The target is a thioesterase from the Bacteroidota/Chlorobiota group, and the sequence shown may be one domain of the protein. The site addressed here combines arginine-bearing loops with neighbouring strand and helix surfaces. The binder is an antibody Fv.

Target sequence: MTDLPILHTSRIPVRWGDMDALGHVNNARYFTYAEQARIEWMHSALDGDWSESGPILASISADFKRPIVHPATVEVQVLGGEPGRSSLKQPYRLLVDGEVMCEMTGVIVWVSRETGRPVSLPEPIRAAATGAP

Starting heavy and light chains: VH: DVQLQESGPSLVKPSQTLSLTCSVTGDSITNDEYSWIRKFPGNRLEYMGYVEILGYIQYNPSLKSRISITRDTSKNQYYLDLNSVTTEDTATYYCANNDTGYWGQGTLVTVSA VL: DIVLTQSPATLSVTPGNSVSLSCRASQSVSRNLHWYQQKSHESPRLLIKAAYSRASGIPSRFSGSGSGTDFTLSINSVETEDFGMYFCQQIYSETYTFGGGTKLEIK

Computed backbone of the complex, before any changes:
Amino acid sequence: MTDLPILHTSRIPVRWGDMDALGHVNNARYFTYAEQARIEWMHSALDGDWSESGPILASISADFKRPIVHPATVEVQVLGGEPGRSSLKQPYRLLVDGEVMCEMTGVIVWVSRETGRPVSLPEPIRAAATGAP
Amino acid sequence: DVQLQESGPSLVKPSQTLSLTCSVTGDSITNDEYSWIRKFPGNRLEYMGYVEILGYIQYNPSLKSRISITRDTSKNQYYLDLNSVTTEDTATYYCANNDTGYWGQGTLVTVSA
Amino acid sequence: DIVLTQSPATLSVTPGNSVSLSCRASQSVSRNLHWYQQKSHESPRLLIKAAYSRASGIPSRFSGSGSGTDFTLSINSVETEDFGMYFCQQIYSETYTFGGGTKLEIK
């Protein structure tokens, strides 16, 4: 994962309310942080109408390495991924003060809004997805 | 790396159902499109159908009346049933994933009385 | 169905020379065309993805070009290990199809 190109970085301030009763950011919030960065990246890559088709998150996995505690700013890195016909396997890294707090991999699928079935990735998304030289 | 392995009978009688299993290791079958492809004598390839990433099935229209493809994600396997076979269904059958392009070694299925 | 016509059917070449293999689609498939290699007694191997992109581990002597209906696979300085069958495949329509293949053989 350390060798992957960084496609986009989002800096997200942790809210006091993101923490749970155990005094750490609720693990569910990590996925929300990743979602925000993913959407920012997609809009930077595709300036278009999403009314006919759009992305869904088919699966996501996370490896939680260190707890995040308020106050903090989470650096969310969207990394170079592996595009298929309709899918994109995309890794993410969450950092606080340069330390990796969580690593994630999501499988995003582009779907028809009419049918709910997979369709080909938009070409701008495919072209941007690897960070290839 | 992803590995695919076909298994099933090598000989099937006309009018019976040809049933094959593809076992996949190295990745989840939910992470790519997984397909059945056959190669006839004379090197012609025919795409039989595939399981889309979200589990929907696409069939070659020429086979749609007699083909069924299913998957079991807990076993990381997917299956082919081809009904009412004839000698014209004699071919080498492959399982493959579409986006990464890995294929099994293939299994020759002969249809004869 | 989208028909893919490959030419020539057989191509004889002396190792060290370069060749080009043609694939023509019956309608535009944009860049949604893959190239596969199949050697005797082996499974097909993905060479070129989406008309241009070499698959992982494929030598740089293989390259693809084209868009729409006309596609070419080029092999620069053919090696003895390159002999075998080459197929194109379109993934533009929901019904994927293959070309009839080109046999690359030693001259």

All structures and effects on binding are computed with a model, and none is measured. Numbering is sequential along each chain shown. Binder residues are marked heavy or light, and unmarked residues belong to the target.

In the starting model, the target's G84-R85 loop meets heavy E33, heavy D99 and light Y96. CDR-H2 covers the target's I56, V109, R117 and P118, with heavy E52 forming a salt bridge to R117. This design is the first lead, and every round is made from and compared with the current lead.

## Round 1: heavy 58

Heavy Q58->I, in CDR-H2, leaves predicted binding essentially unchanged. Both glutamine and isoleucine only graze the target's R117, so exchanging a polar side chain for a hydrophobic one probably matters little here. Elsewhere, heavy D99 loses its hydrogen bond to the R85 backbone without evident cost. The starting design remains the current lead.

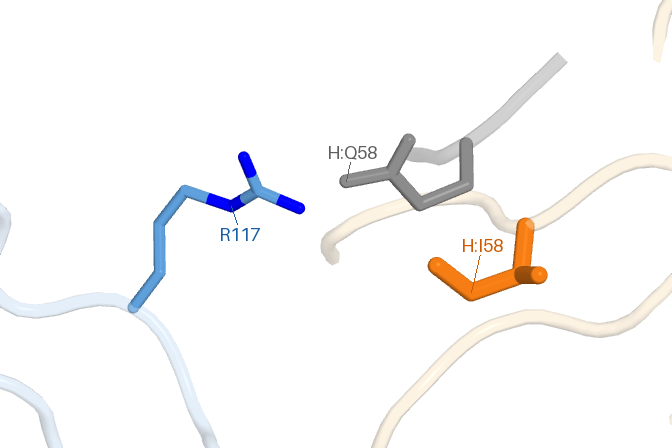
Heavy Q58->I is shown beside R117, with the old side chain in gray, the new one in orange and target residues in blue. The close-ups each come from a single predicted structure, whose polar contacts are dashed; the text goes by what most predictions agree on, which may be fewer bonds.

## Round 2: heavy 99 and light 96

Heavy D99->W + light Y96->F is predicted to impair binding. In the current lead, heavy D99 of CDR-H3 rests against the target's G84 and hydrogen-bonds to the R85 backbone, while light Y96 of CDR-L3 lies against R85 and hydrogen-bonds to it. The variant cannot be placed reliably, so its contacts are unknown. A bulky tryptophan may fit poorly against the loop, but the two effects cannot be separated. Neither change is kept.

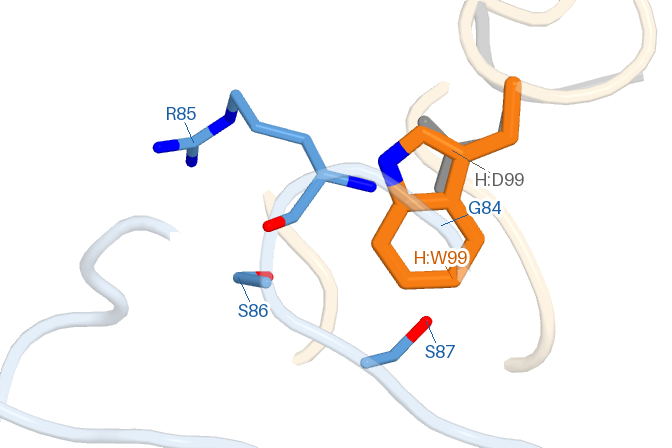
Heavy D99->W is shown near target G84, R85, S86 and S87, with the variant laid onto the earlier design's pose.

## Round 3: light 91

Light I91->F gives a predicted gain. The isoleucine in CDR-L3 scarcely reaches the target's R85, whereas phenylalanine lies against it. An aromatic ring offers a broad face to arginine's aliphatic stem and flat guanidinium group, which plausibly explains the gain. This variant becomes the current lead.

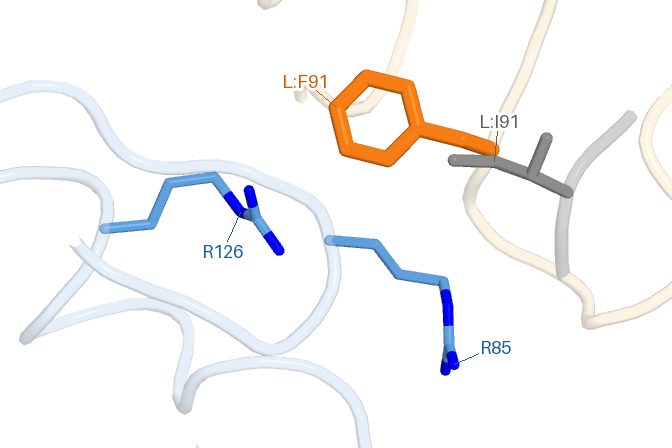
Light I91->F is shown with target R85 and R126.

## Round 4: light 30 and 91

Light S30->T + light F91->I produces a large predicted loss. Light 30, in CDR-L1, has no persistent contact with the target as either serine or threonine. Restoring isoleucine at light 91 leaves only marginal contact with R85, and a new hydrogen bond from heavy D99 to S87 does not compensate. Given round 3, removal of the ring is the likely main cause, although the threonine may contribute. The current lead keeps light F91.

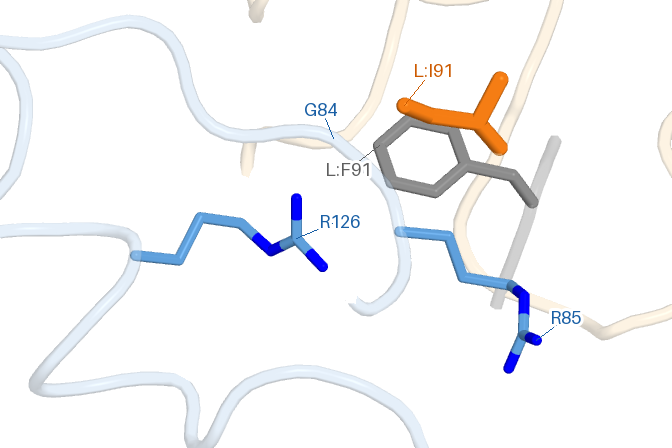
Light F91->I is shown with target G84, R85 and R126.

## Round 5: heavy 50

Heavy Y50->D is predicted to impair binding. The CDR-H2 tyrosine only brushes the target's R85, and aspartate makes no lasting contact despite its complementary charge. The salt bridge from nearby heavy E52 to R117 also disappears. The tyrosine may therefore support the shape of the binding surface more than it binds directly. The change is discarded.

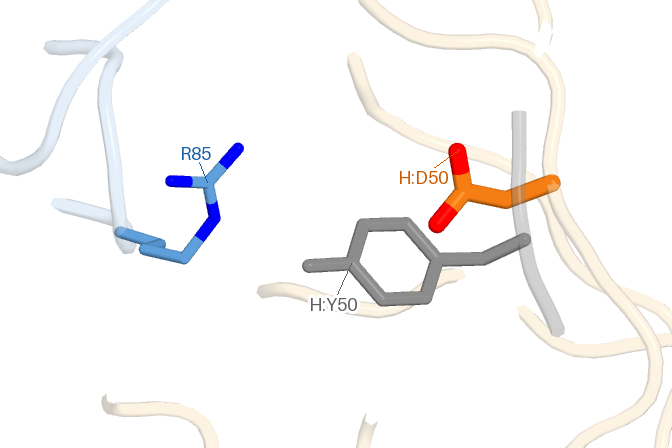
Heavy Y50->D is shown beside target R85.

## Round 6: heavy 52 and light 32

A predicted loss follows heavy E52->L + light N32->Y. In the current lead, heavy E52 forms salt bridges with the target's R85 and R117 and touches P118. Leucine retains only the proline contact. In CDR-L1, tyrosine settles against E123 and R126, where asparagine had merely grazed R126.

Elsewhere, heavy D32 gains a salt bridge to K89, but heavy E33 loses its bridge to R85 and heavy L54 leaves P118. A wholly nonpolar side chain may be poorly suited to a position between arginines, though neither change is tested alone. The current lead stands.

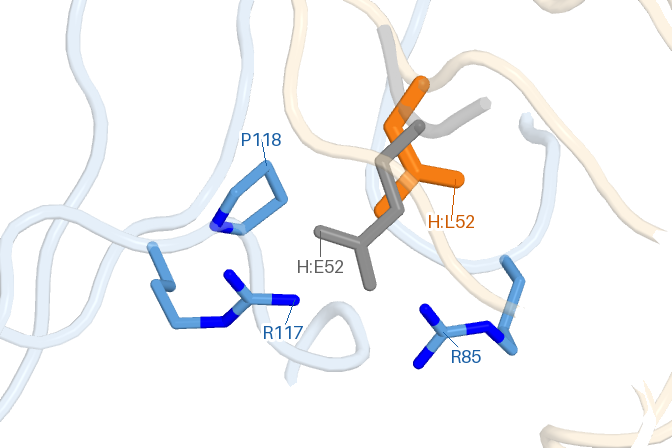
Heavy E52->L is shown with target R85, R117 and P118.

## Round 7: heavy 99

With heavy D99->N, predicted binding stays about the same. The neutral amide gives up aspartate's contacts with the target's G84 and R85 backbone and instead hydrogen-bonds to S87. Heavy N31 gains a hydrogen bond to S59, heavy I53 reaches V107, and light N32 meets R126. Against this, the salt bridges from heavy E33 to R85 and heavy E52 to R117 are lost, as is the contact of heavy L54 with P118. These exchanges appear to cancel, and the aspartate is retained.

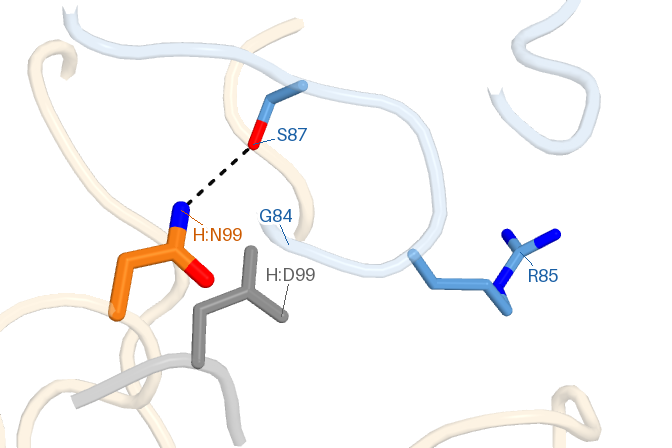
Heavy D99->N is shown with target G84, R85 and S87.

## Round 8: heavy 52 and 99

Heavy E52->D + heavy D99->S is predicted to impair binding severely. Aspartate at heavy 52 keeps the charge and the contact with the target's P118, but bridges to neither R85 nor R117, presumably because it is one methylene shorter. Serine at heavy 99 loses the hydrogen bond to the R85 backbone and hardly reaches G84. Both shortened side chains give up contacts, so the loss cannot be assigned to either. Both changes are dropped.

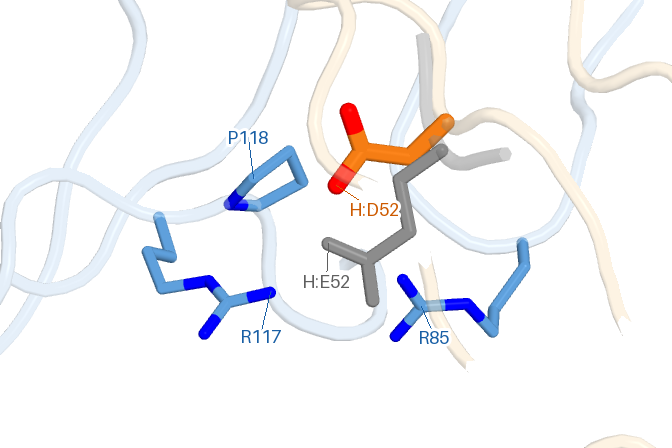
Heavy E52->D is shown with target R85, R117 and P118.

## Round 9: heavy 52 and light 96

Heavy E52->Q + light Y96->F is predicted to improve binding. Glutamine gives up the salt bridges and only lightly contacts the target's R85, R117 and P118. Phenylalanine at light 96 remains against R85, without the tyrosine's hydrogen bond. Heavy Y56 extends its contact to G116, while heavy L54 leaves V109.

The contacts do not readily explain the gain, and neither change can take sole credit. Glutamine preserves glutamate's length and polarity, which the leucine and aspartate variants each preserve only in part or not at all. That may matter more than charge. The result also suggests that light Y96->F is not the main problem in round 2. Both changes enter the current lead.

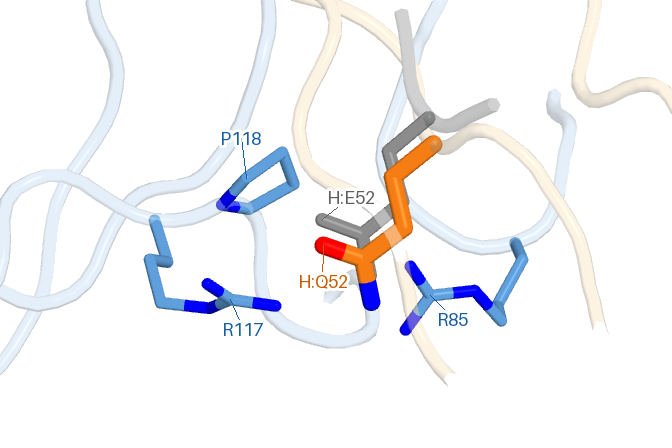
Heavy E52->Q is shown with target R85, R117 and P118.

## Round 10: heavy 53 and 99

Heavy I53->H + heavy D99->V gives a predicted loss. Histidine in CDR-H2 keeps isoleucine's contact with the target's V109 and adds V107. Valine cannot hydrogen-bond through its side chain, and it lies against E82 rather than G84 and R85.

The Fv repositions, gaining contacts with K89, S59 and I56. It loses the heavy E33 salt bridge to R85 and the contacts of heavy L54 with P118 and heavy Y56 with G116. The weakened hold on both loops probably outweighs the additions. Neither change is carried forward.

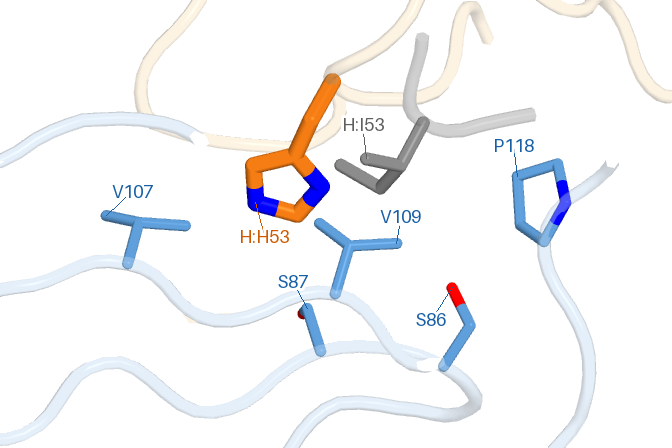
Heavy I53->H is shown with target S86, S87, V107, V109 and P118.

## Round 11: heavy 99

Heavy D99->N, now made alongside heavy Q52 and light F96, is predicted to impair binding. Asparagine trades the G84 and R85 contacts for hydrogen bonds to the target's S87 and the E82 backbone. The Fv moves much as in round 10, gaining contacts with K89, S59 and V107 while losing the R85 salt bridge and the same P118 and G116 contacts.

The change that is neutral in round 7 is thus costly here. With heavy 52 uncharged, the aspartate may matter more for holding the arginine loop in register. The current lead keeps heavy D99.

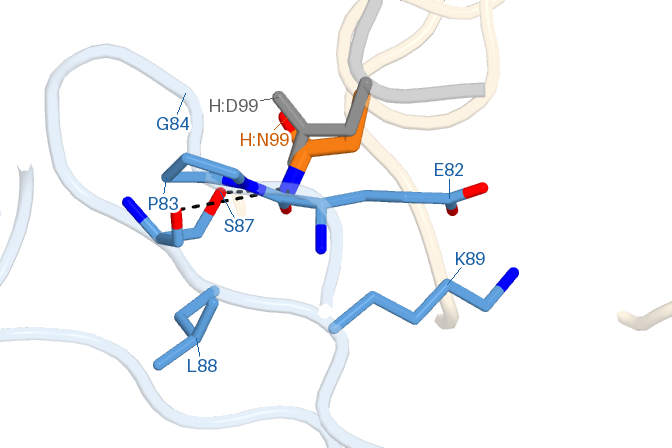
Heavy D99->N is shown with target E82, P83, G84, S87, L88 and K89, with the old binder laid onto the new pose.

## Round 12: heavy 53

Heavy I53->V results in a predicted loss. Valine still contacts the target's V109, but neighbouring CDR-H2 interactions suffer. Heavy L54 moves from P118 to the target's I56, heavy Y56 leaves G116, and the heavy I57 backbone loses its hydrogen bond to R117. A salt bridge from heavy D27 to K89 does not make up the difference. Isoleucine's size and shape may help seat the whole CDR, and it stays in the current lead.

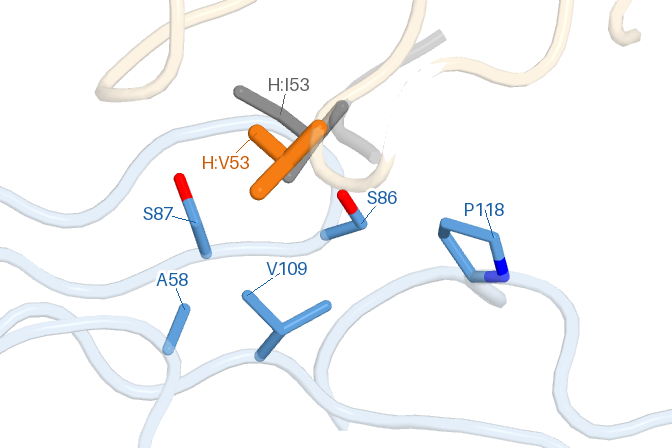
Heavy I53->V is shown with target A58, S86, S87, V109 and P118.

## Round 13: heavy 56 and 99

The outcome of heavy Y56->D + heavy D99->E is a large predicted loss. The CDR-H2 tyrosine spans the target's G116, R117 and P118, whereas aspartate only skims R117. The backbone hydrogen bond from heavy I57 to R117 is also lost. Glutamate at heavy 99 keeps the aspartate's contacts and adds hydrogen bonds to S87 and the G84 backbone. Loss of the aromatic surface is therefore the more likely cause, although it is not isolated. The current lead is unchanged.

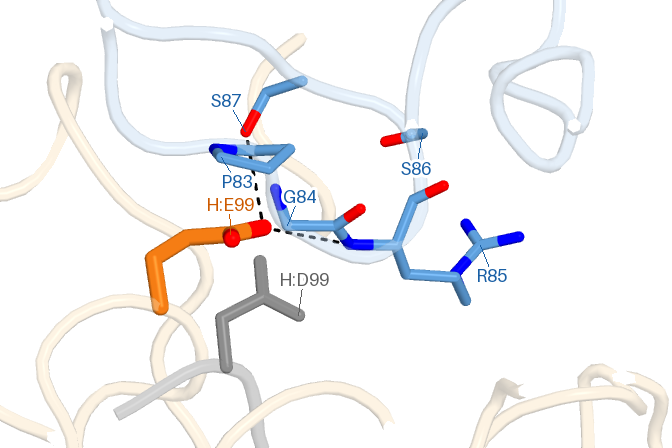
Heavy D99->E is shown with target P83, G84, R85, S86 and S87.

## Round 14: heavy 54 and light 91

Heavy L54->F + light F91->Y is predicted to impair binding strongly. Phenylalanine in CDR-H2 keeps leucine's contact with the target's P118 and adds I56, A58 and V109. Tyrosine at light 91 remains against R85 but loses the R126 contact that light F91 makes in the current lead. Heavy Y56 also leaves G116, while heavy D32 gains a salt bridge to K89. The larger side chain at heavy 54 may displace its CDR, or the added hydroxyl may be poorly accommodated, but the contacts do not settle which. Neither change is kept.

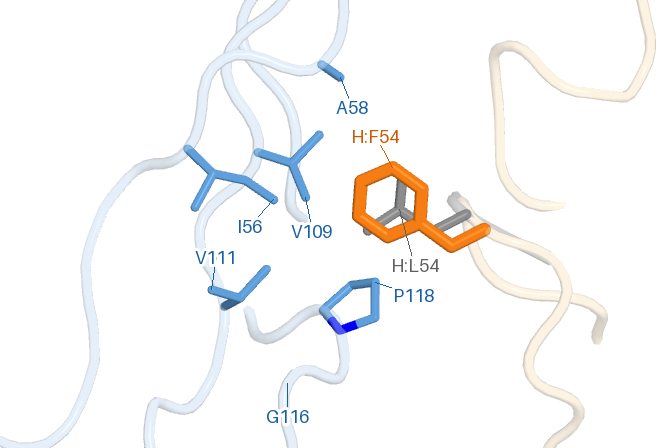
Heavy L54->F is shown with target I56, A58, V109, V111, G116 and P118.

## Final design and target preferences

The best design is the round 9 variant, which carries heavy E52->Q + light I91->F + light Y96->F. It shows a large predicted gain over the start, and its interface is modelled with moderate confidence.

Final heavy and light chains: VH: DVQLQESGPSLVKPSQTLSLTCSVTGDSITNDEYSWIRKFPGNRLEYMGYVQILGYIQYNPSLKSRISITRDTSKNQYYLDLNSVTTEDTATYYCANNDTGYWGQGTLVTVSA VL: DIVLTQSPATLSVTPGNSVSLSCRASQSVSRNLHWYQQKSHESPRLLIKAAYSRASGIPSRFSGSGSGTDFTLSINSVETEDFGMYFCQQFYSETFTFGGGTKLEIK

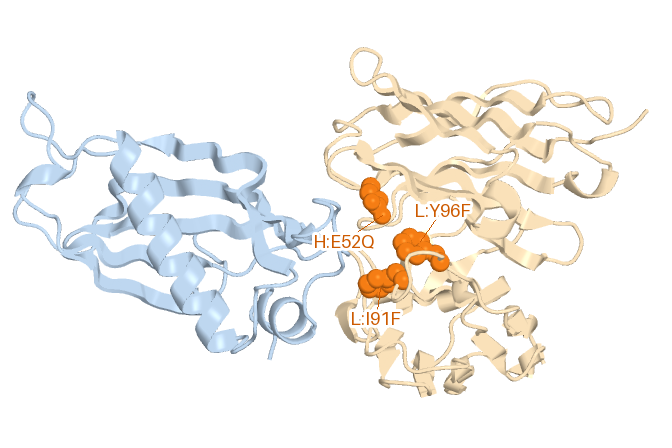
The whole final complex is shown with the target in pale blue, the binder in pale orange and the side chains that differ from the start as orange spheres.

The predictions favor surrounding the target's R85 with aromatic and acidic side chains. Light F91 and light F96 lie against it, with light F91 also reaching R126. Heavy E33 supplies a salt bridge, and heavy D99 binds the loop backbone. The clearest single improvement comes from phenylalanine at light 91, and no replacement tried at heavy 99 appears in an improved design.

At the target's G116 to P118 loop and adjacent strand, the predictions favor an aromatic heavy Y56, aliphatic heavy I53 and heavy L54, and the backbone hydrogen bond from heavy I57 to R117. A neutral, polar glutamine suits heavy 52, at least together with light F96.

The predictions argue against replacing the tyrosines at heavy 50 or heavy 56 with aspartate simply because arginines are near, shortening heavy 53, or enlarging heavy 54 and light 91 together. They also give no reason to pursue contacts with K89, S59 or S87 at the expense of the hold on the two arginine-bearing loops.